The target was an archaeal transcriptional regulator of the LysR family, or possibly one domain of it. The site was a helical surface, rich in charged residues with a few hydrophobic side chains among them, and the binder was a nanobody (VHH). All structures and outcomes here were computed, and none was measured.

Target sequence: MKLKPKFKLWLEMDGKPIIGEGKADLLMEIYETGSLSAAARNLNISYRHAHEMVSELNERCGMEIIATEVGGASGGGTRLTKKGRKLVESYLAMKDGLENWLESQTI

Starting nanobody, numbered sequentially along the chain: QVQLVETGGGLVQPGGSLRLSCAASGFTFIVLAMGWARQVPGKGLEWVSYIYLETSAYYQDSVKGRFTISRDNAKSTVYLQMNSLKPEDTAVYYCATYEYNVRTREKYISWGQGTQVTVSS

The two are predicted to dock like this:
Amino acid sequence: MKLKPKFKLWLEMDGKPIIGEGKADLLMEIYETGSLSAAARNLNISYRHAHEMVSELNERCGMEIIATEVGGASGGGTRLTKKGRKLVESYLAMKDGLENWLESQTI
Amino acid sequence: QVQLVETGGGLVQPGGSLRLSCAASGFTFIVLAMGWARQVPGKGLEWVSYIYLETSAYYQDSVKGRFTISRDNAKSTVYLQMNSLKPEDTAVYYCATYEYNVRTREKYISWGQGTQVTVSS
């Protein structure tokens, strides 16, 4: 029998969950698409759910992680702020480090 | 195919400076990180420095304070400013890029051909 270990990773601030895999996926989709609705579609979640995730992130972090840009006649967009890019980078970097460590282990 | 073009290597005296550049093209996915590894004679390949999305940068302990990484996403180019160079910095320096497929979460690393840095009297 060959078992392959897995893990779940989330980051906390002051004992409160901030970002796990789901929020990291949403942030990366927003970064790539520039659109909250497109990000939600790509993740197969409702727009309302994606909007709640964004609002919760901004609230719990006490700063803008995601910003909405008001557009002209064609509408606006959604983007990660510099702090939002840093947050998701930190999550992905930590996840990669743990994955690499696990791959080096024998069970 | 991803193409990585390194420039800026050469021969320099101890205490000198060099600036490496790597222009990258041909990506399919987001370039999550860019950086350099080096092949020191008699040792294996080791990471030197890498930078995510313009903000987070990581350095090997032996180069902290002497090397600075930066990234110009508009030009798809990463730079390594190497100051206070030492003979132990002598190596072939390889540019590397880390693409991330947001949809599948798969990771891809691409490597340049390398540029020689030689630090000697």

In the starting model, CDR1 set I30 against target Y31 and E32, and L32 against target L92. CDR2 gathered around target E89, while CDR3 formed salt bridges from R103, R105 and K107 to target E29, D25, D96 and E99. Each mutant was made from, and compared with, the best design so far, called the template.

I30V+L32Y+L53R ranked far worse than the starting design. The mutant could not be placed reliably on the target, so its contacts were unknown. Binder I30 and L53 had both rested on target Y31, and L32 on target L92; adding bulk and charge may have disrupted this hydrophobic packing.

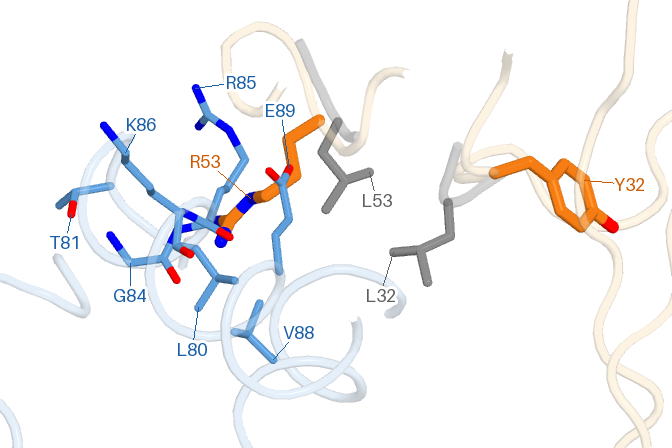
L53R and L32Y overlaid on the template pose near target R85, V88 and E89, with old side chains gray, new ones orange and target residues blue. The close-ups each come from a single predicted structure, whose polar contacts are dashed; a bond that most other predictions lack is treated as absent in the text.

Y52V+E54L+R103T was predicted to be very damaging. No dependable binding mode emerged. The mutations removed the ring that had lain against target E89 and A93 and the arginine paired with target E29, either of which could have mattered. Binder E54 had only grazed target R85 and E89.

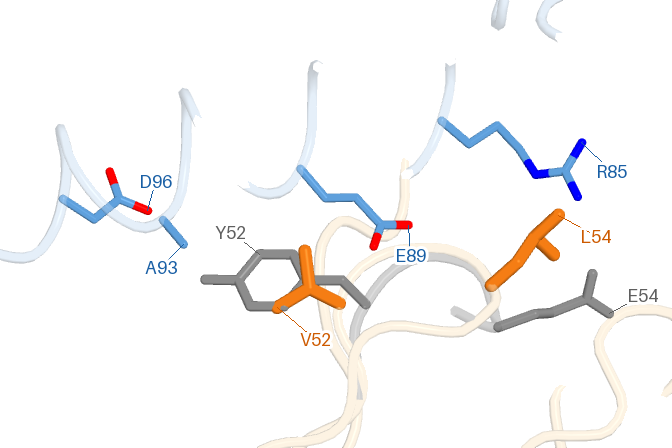
E54L and Y52V overlaid on the template pose near target R85, E89 and A93.

T55H+S56R+Y98K was tolerated, ranking about level with the template, which was retained. The binder shifted: positions 55 and 56 gave up their hydrogen bonds to target E89, and R56 lay against target M94. Binder K98 formed a salt bridge to target D96 in place of the tyrosine's hydrogen bond, so gains and losses may have cancelled.

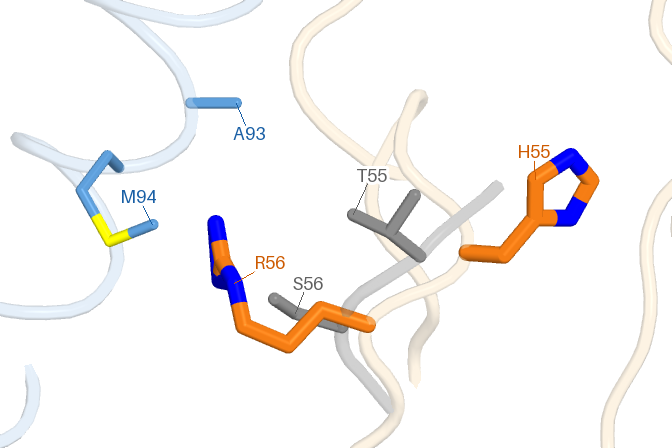
S56R and T55H near target A93 and M94, with the template overlaid on the new pose.

With L53H+Y98N, predicted affinity decreased. The model gave no trustworthy placement. Histidine may have been too polar to replace leucine against target Y31, and asparagine too short to reach target D96 as the tyrosine had.

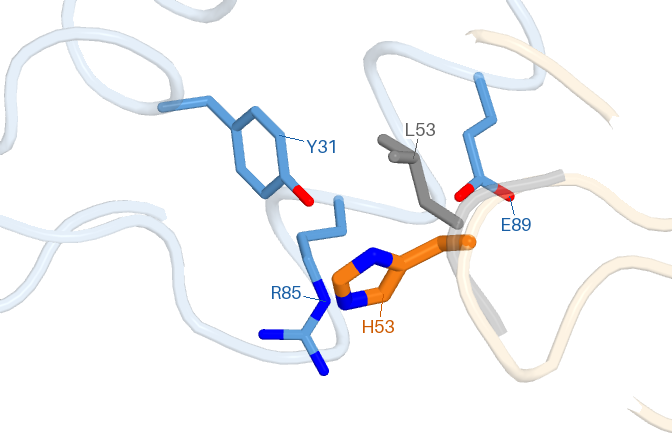
L53H overlaid on the template pose near target Y31, R85 and E89.

Y98N+R105P+K107N was expected to hurt badly. It removed the side chains that formed salt bridges to target D25, D96 and E99, along with the tyrosine bonded to D96, and proline may also have distorted CDR3. The complex was too uncertain to show what replaced these contacts.

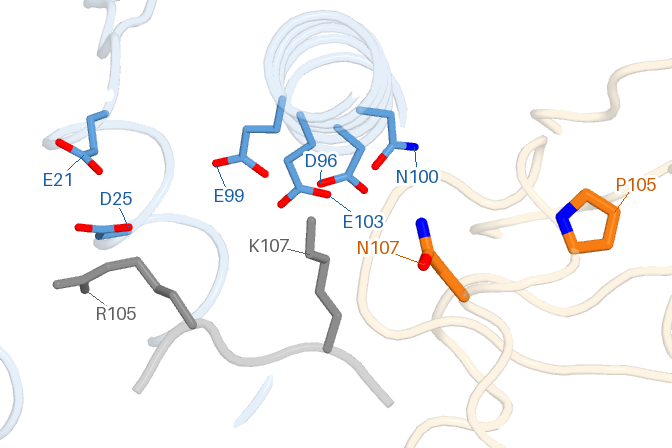
R105P and K107N overlaid on the template pose near target D25, D96 and E99.

F29N+T55G+S56T ranked better and became the template. Binder G55 lost the threonine's contact with target K82 and its hydrogen bond to E89, while T56 kept a side-chain bond to E89. Elsewhere, binder E54 settled against target E89, and R103 against target E29. Glycine may have let CDR2 fit more closely, though position 29, without lasting target contact before or after, could have acted indirectly.

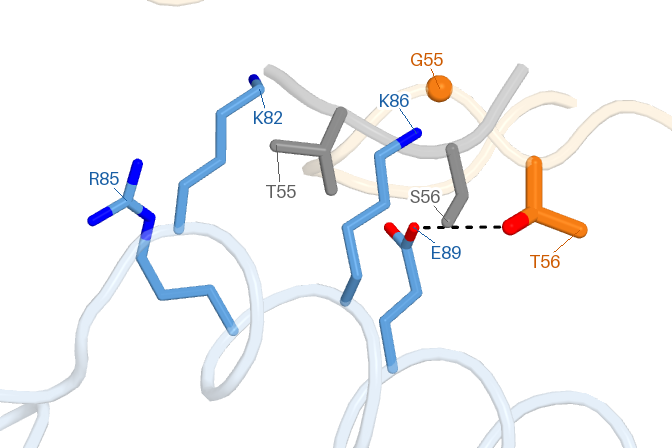
S56T and T55G beside target K82, K86 and E89.

Predicted affinity increased with A57I+Y98K+Y108K, and these mutations were carried forward. Binder K98 exchanged a hydrogen bond to target D96 for a salt bridge, and the backbone at G55 and T56 gained hydrogen bonds to target E89. Positions 57 and 108 made no stable target contact. The new charge pair was a plausible cause, but Y98K was never tested alone.

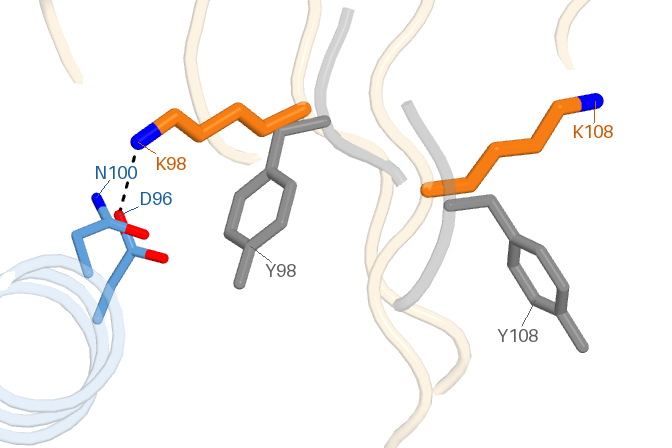
Y98K and Y108K with target D96 and N100.

For Y52I+T56M+R105H, predicted affinity decreased sharply. The mutant found no convincing position on the target. It lacked the tyrosine hydroxyl bonded to target D96, the threonine hydroxyl bonded to target K86 and E89, and the arginine paired with target D25, so lost polar contacts were a likely explanation.

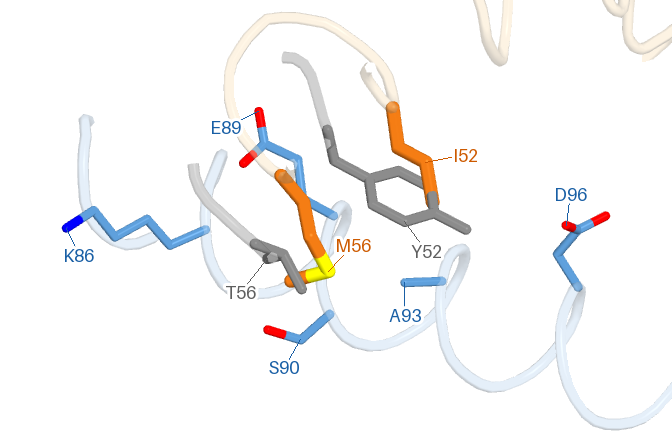
T56M and Y52I near target K86, E89 and D96.

Y52H+T56I ranked far below the template. Both positions left target E89 as the binder slid, with H52 lying against target A93, D96 and G97, and I56 against M94 and G97. The backbone bond from binder L53 to E89 also disappeared. The new packing apparently did not make up for the hydrogen bonds lost there.

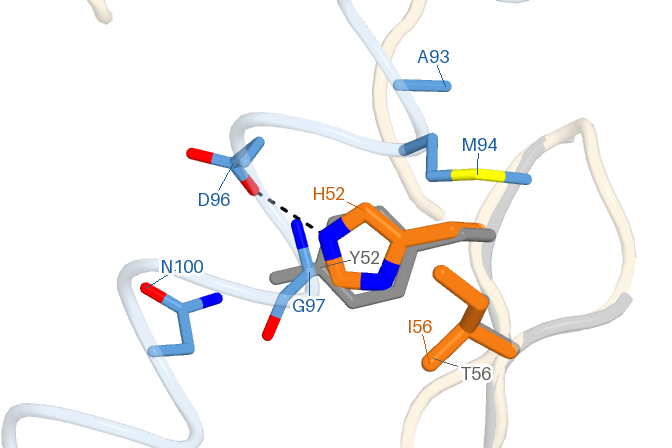
Y52H and T56I near target M94, D96 and G97, with the template overlaid on the new pose.

G55D+V102T+R105S was predicted to be advantageous and became the template. Binder D55 traded a backbone bond to target E89 for a salt bridge with R85. T102 added a hydrogen bond to target E29, which valine had only leaned on. S105 lost the salt bridge to target D25 but hydrogen-bonded to it, touched E21 and bonded through its backbone to K95. The binder also moved, bringing I30 and L32 onto target M28. Small polar residues seemed to suit this acidic patch, although no mutation was isolated.

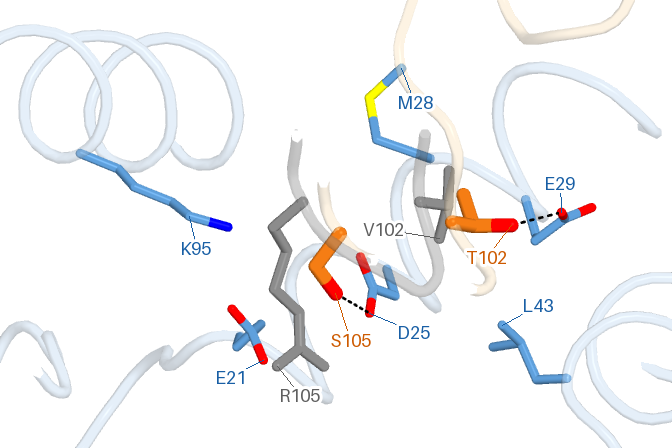
V102T and R105S near target D25, E29 and K95, with the previous template overlaid on the new pose.

L53T+T102V ranked much worse. No reliable complex was obtained. Threonine probably covered target Y31 and R85 less well than leucine had, and valine lacked the hydroxyl that had bonded to target E29.

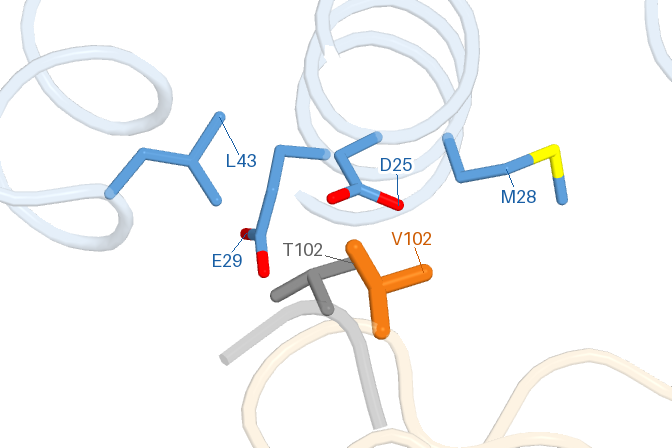
T102V beside target D25, M28 and E29.

A large decrease in predicted affinity followed D55N+T56Y+Y100G. The binding mode was unresolved. The mutations removed the charge facing target R85, the threonine bonded to target E89, and a ring that had lain across target M28 and L92 while bonding to D25. Glycine at binder position 100 may have left a gap in the interface.

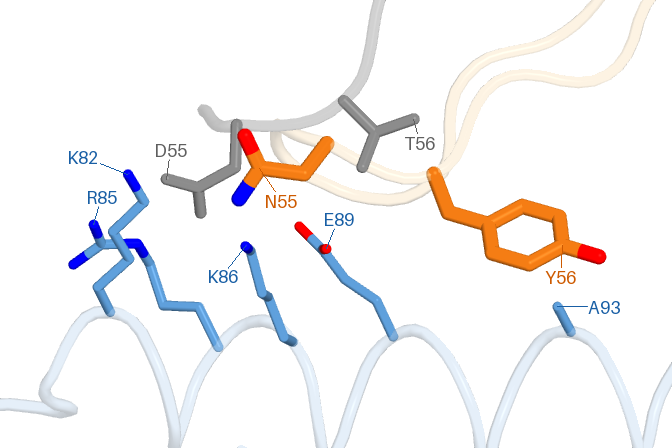
D55N and T56Y near target R85, K86 and E89.

T56G+K107E was expected to help, and the mutant became the template. Binder G56 let go of target E89, but Y58 gained hydrogen bonds to target K86 and E89, and the E54 backbone bonded to target Y31. E107 gave up salt bridges to target D96 and E99 and put a negative charge near D96, which did not explain the improvement. The benefit may have come from the rearranged CDR2.

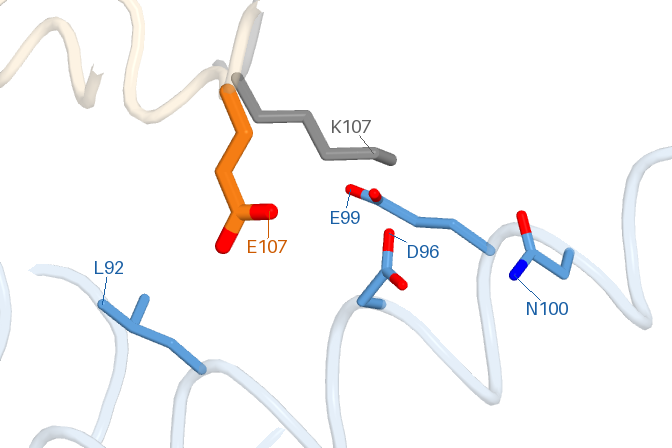
K107E beside target D96 and E99.

D55N+E107K was predicted to be strongly damaging. Binder K107 recovered its salt bridges to target D96 and E99, but N55 could not keep the one to target R85 and only brushed that residue. Binder E54 also lost its packing on R85, and Y58 its bond to target K86. This suggested that the CDR2 contacts outweighed charge pairing at position 107.

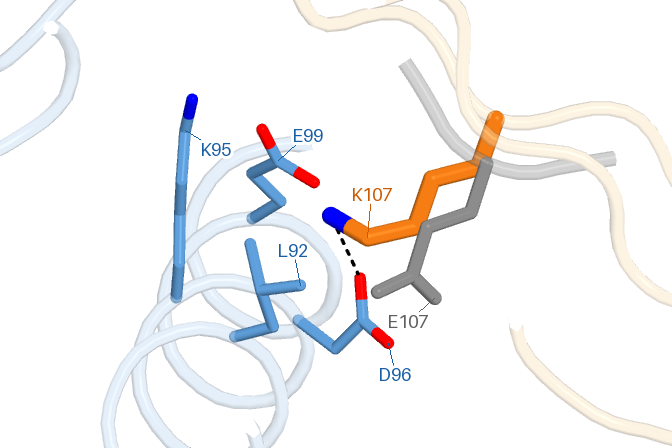
E107K near target K95, D96 and E99.

With I30K+E54Q+S105K, the design ranked far worse. The lysines formed salt bridges to target E29 and D25, but the binder shifted. Position 30 left target M28, Q54 lost the salt bridge to target R85 and the backbone bond to Y31, and position 105 lost its backbone bond to target K95. Matching the acidic surface with positive charges apparently could not offset the poorer fit.

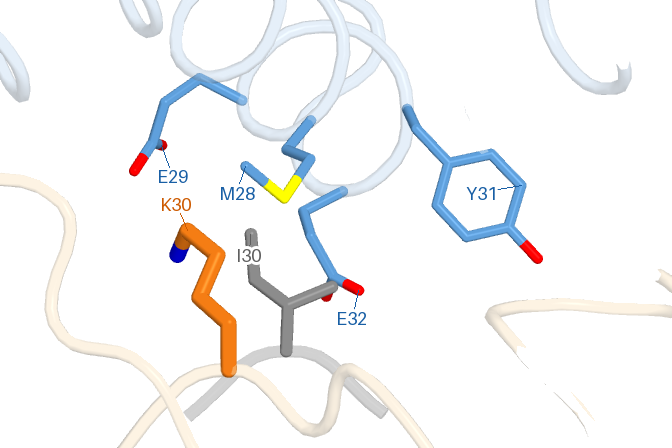
I30K beside target M28, E29 and E32.

L32I+S105W was expected to hurt. Binder I32 kept target L92 but lost M28, while W105 still bonded to target D25 but lost E21 and K95. CDR2 also gave up hydrogen bonds to target Y31 and K86. Either the altered branching or the large indole may have unseated the binder.

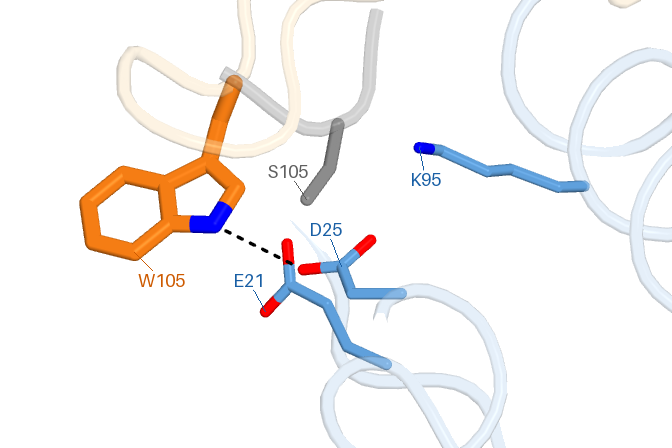
S105W near target E21, D25 and K95.

Predicted affinity decreased steeply with D55G+T102V+E107K. These reversions restored earlier contacts: the G55 backbone to target E89, V102 to target M28 and E32, and K107 to target D96 and E99. However, the salt bridge from position 55 to target R85 and the hydroxyl bond to target E29 were gone, and binder I30 moved off target M28 onto Y31. The older arrangement appeared to be the less favorable one.

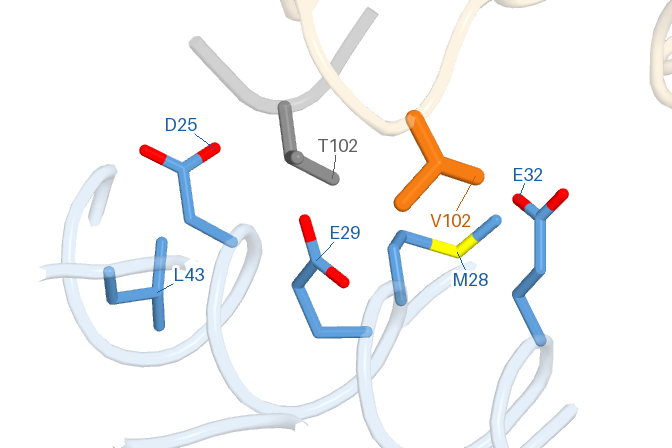
T102V near target M28, E29 and E32.

V31P+T102V+S105R was predicted to do severe damage. Binder R105 made salt bridges to target E21 and D25 and kept the backbone bond to K95, but V102 lost its contact with target D25 and the hydrogen bond to E29. Position 31 hardly met the target in either form. Binder L53 lost target M28 and E54 its bond to target Y31, suggesting a wider loosening.

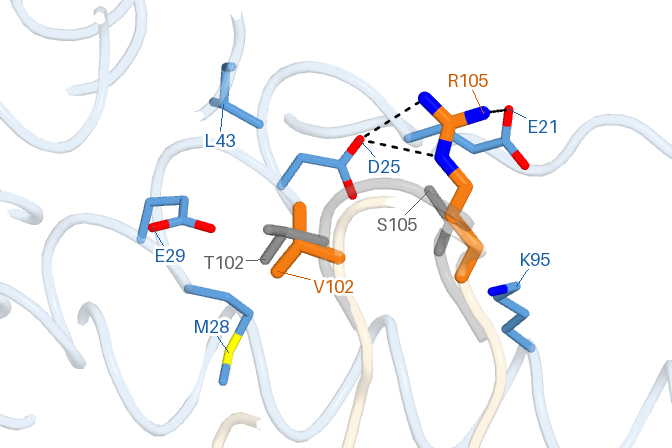
S105R and T102V near target E21, D25 and E29.

Y52I+Y58K+R103I ranked much worse than the template. Binder I52 still lay against target E89, and I103 reached target L43 where arginine had skimmed N42. K58 lost the tyrosine's hydrogen bonds to target K86 and E89. Binder L53 also came off target M28 and R85, and Y100 off target L92; together these losses probably accounted for the decline.

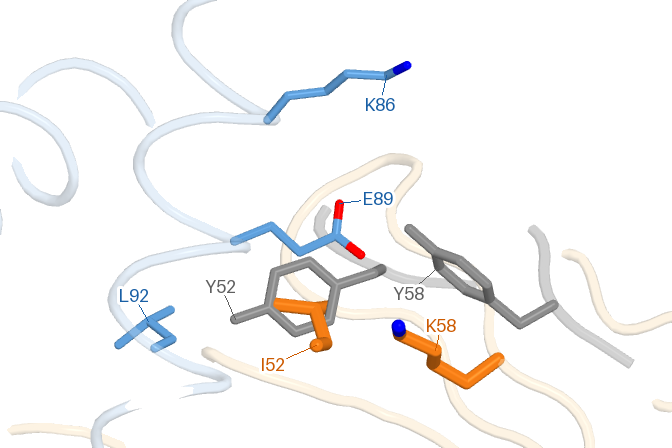
Y52I and Y58K beside target K86, E89 and L92.

The best design overall was the template produced by T56G+K107E. It carried F29N+T55D+S56G+A57I+Y98K+V102T+R105S+K107E+Y108K relative to the start, ranked far better than the start, and had a confidently predicted interface.

Final sequence: QVQLVETGGGLVQPGGSLRLSCAASGFTNIVLAMGWARQVPGKGLEWVSYIYLEDGIYYQDSVKGRFTISRDNAKSTVYLQMNSLKPEDTAVYYCATKEYNTRTSEEKISWGQGTQVTVSS

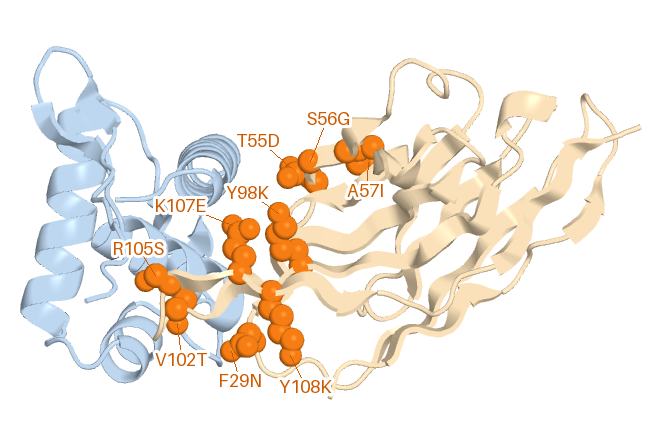
The whole final complex, with the target pale blue, the binder pale orange and side chains that differ from the start as orange spheres.

Because mutations always came in groups, the preferences at single positions remained inferences. The predictions favored hydrophobic side chains over target M28, Y31 and L92, supplied by binder I30, L32, L53 and Y100. In CDR2 they favored acidic residues at 54 and 55 facing target R85, and glycine at 56 with a tyrosine at 58 bonding to target K86 and E89. In CDR3 they favored small hydroxyl side chains, with T102 bonding to target E29 and S105 to target D25.

The changes to avoid, as modelled, were replacing binder Y52, making L53 polar, neutralizing E54 or D55, stripping the ring from Y58 or Y100, and returning to valine at 102 or a large residue at 105. Although much of the site was acidic, the predictions did not favor extra lysine or arginine salt bridges when packing on target M28 or pairing with target R85 was lost alongside them.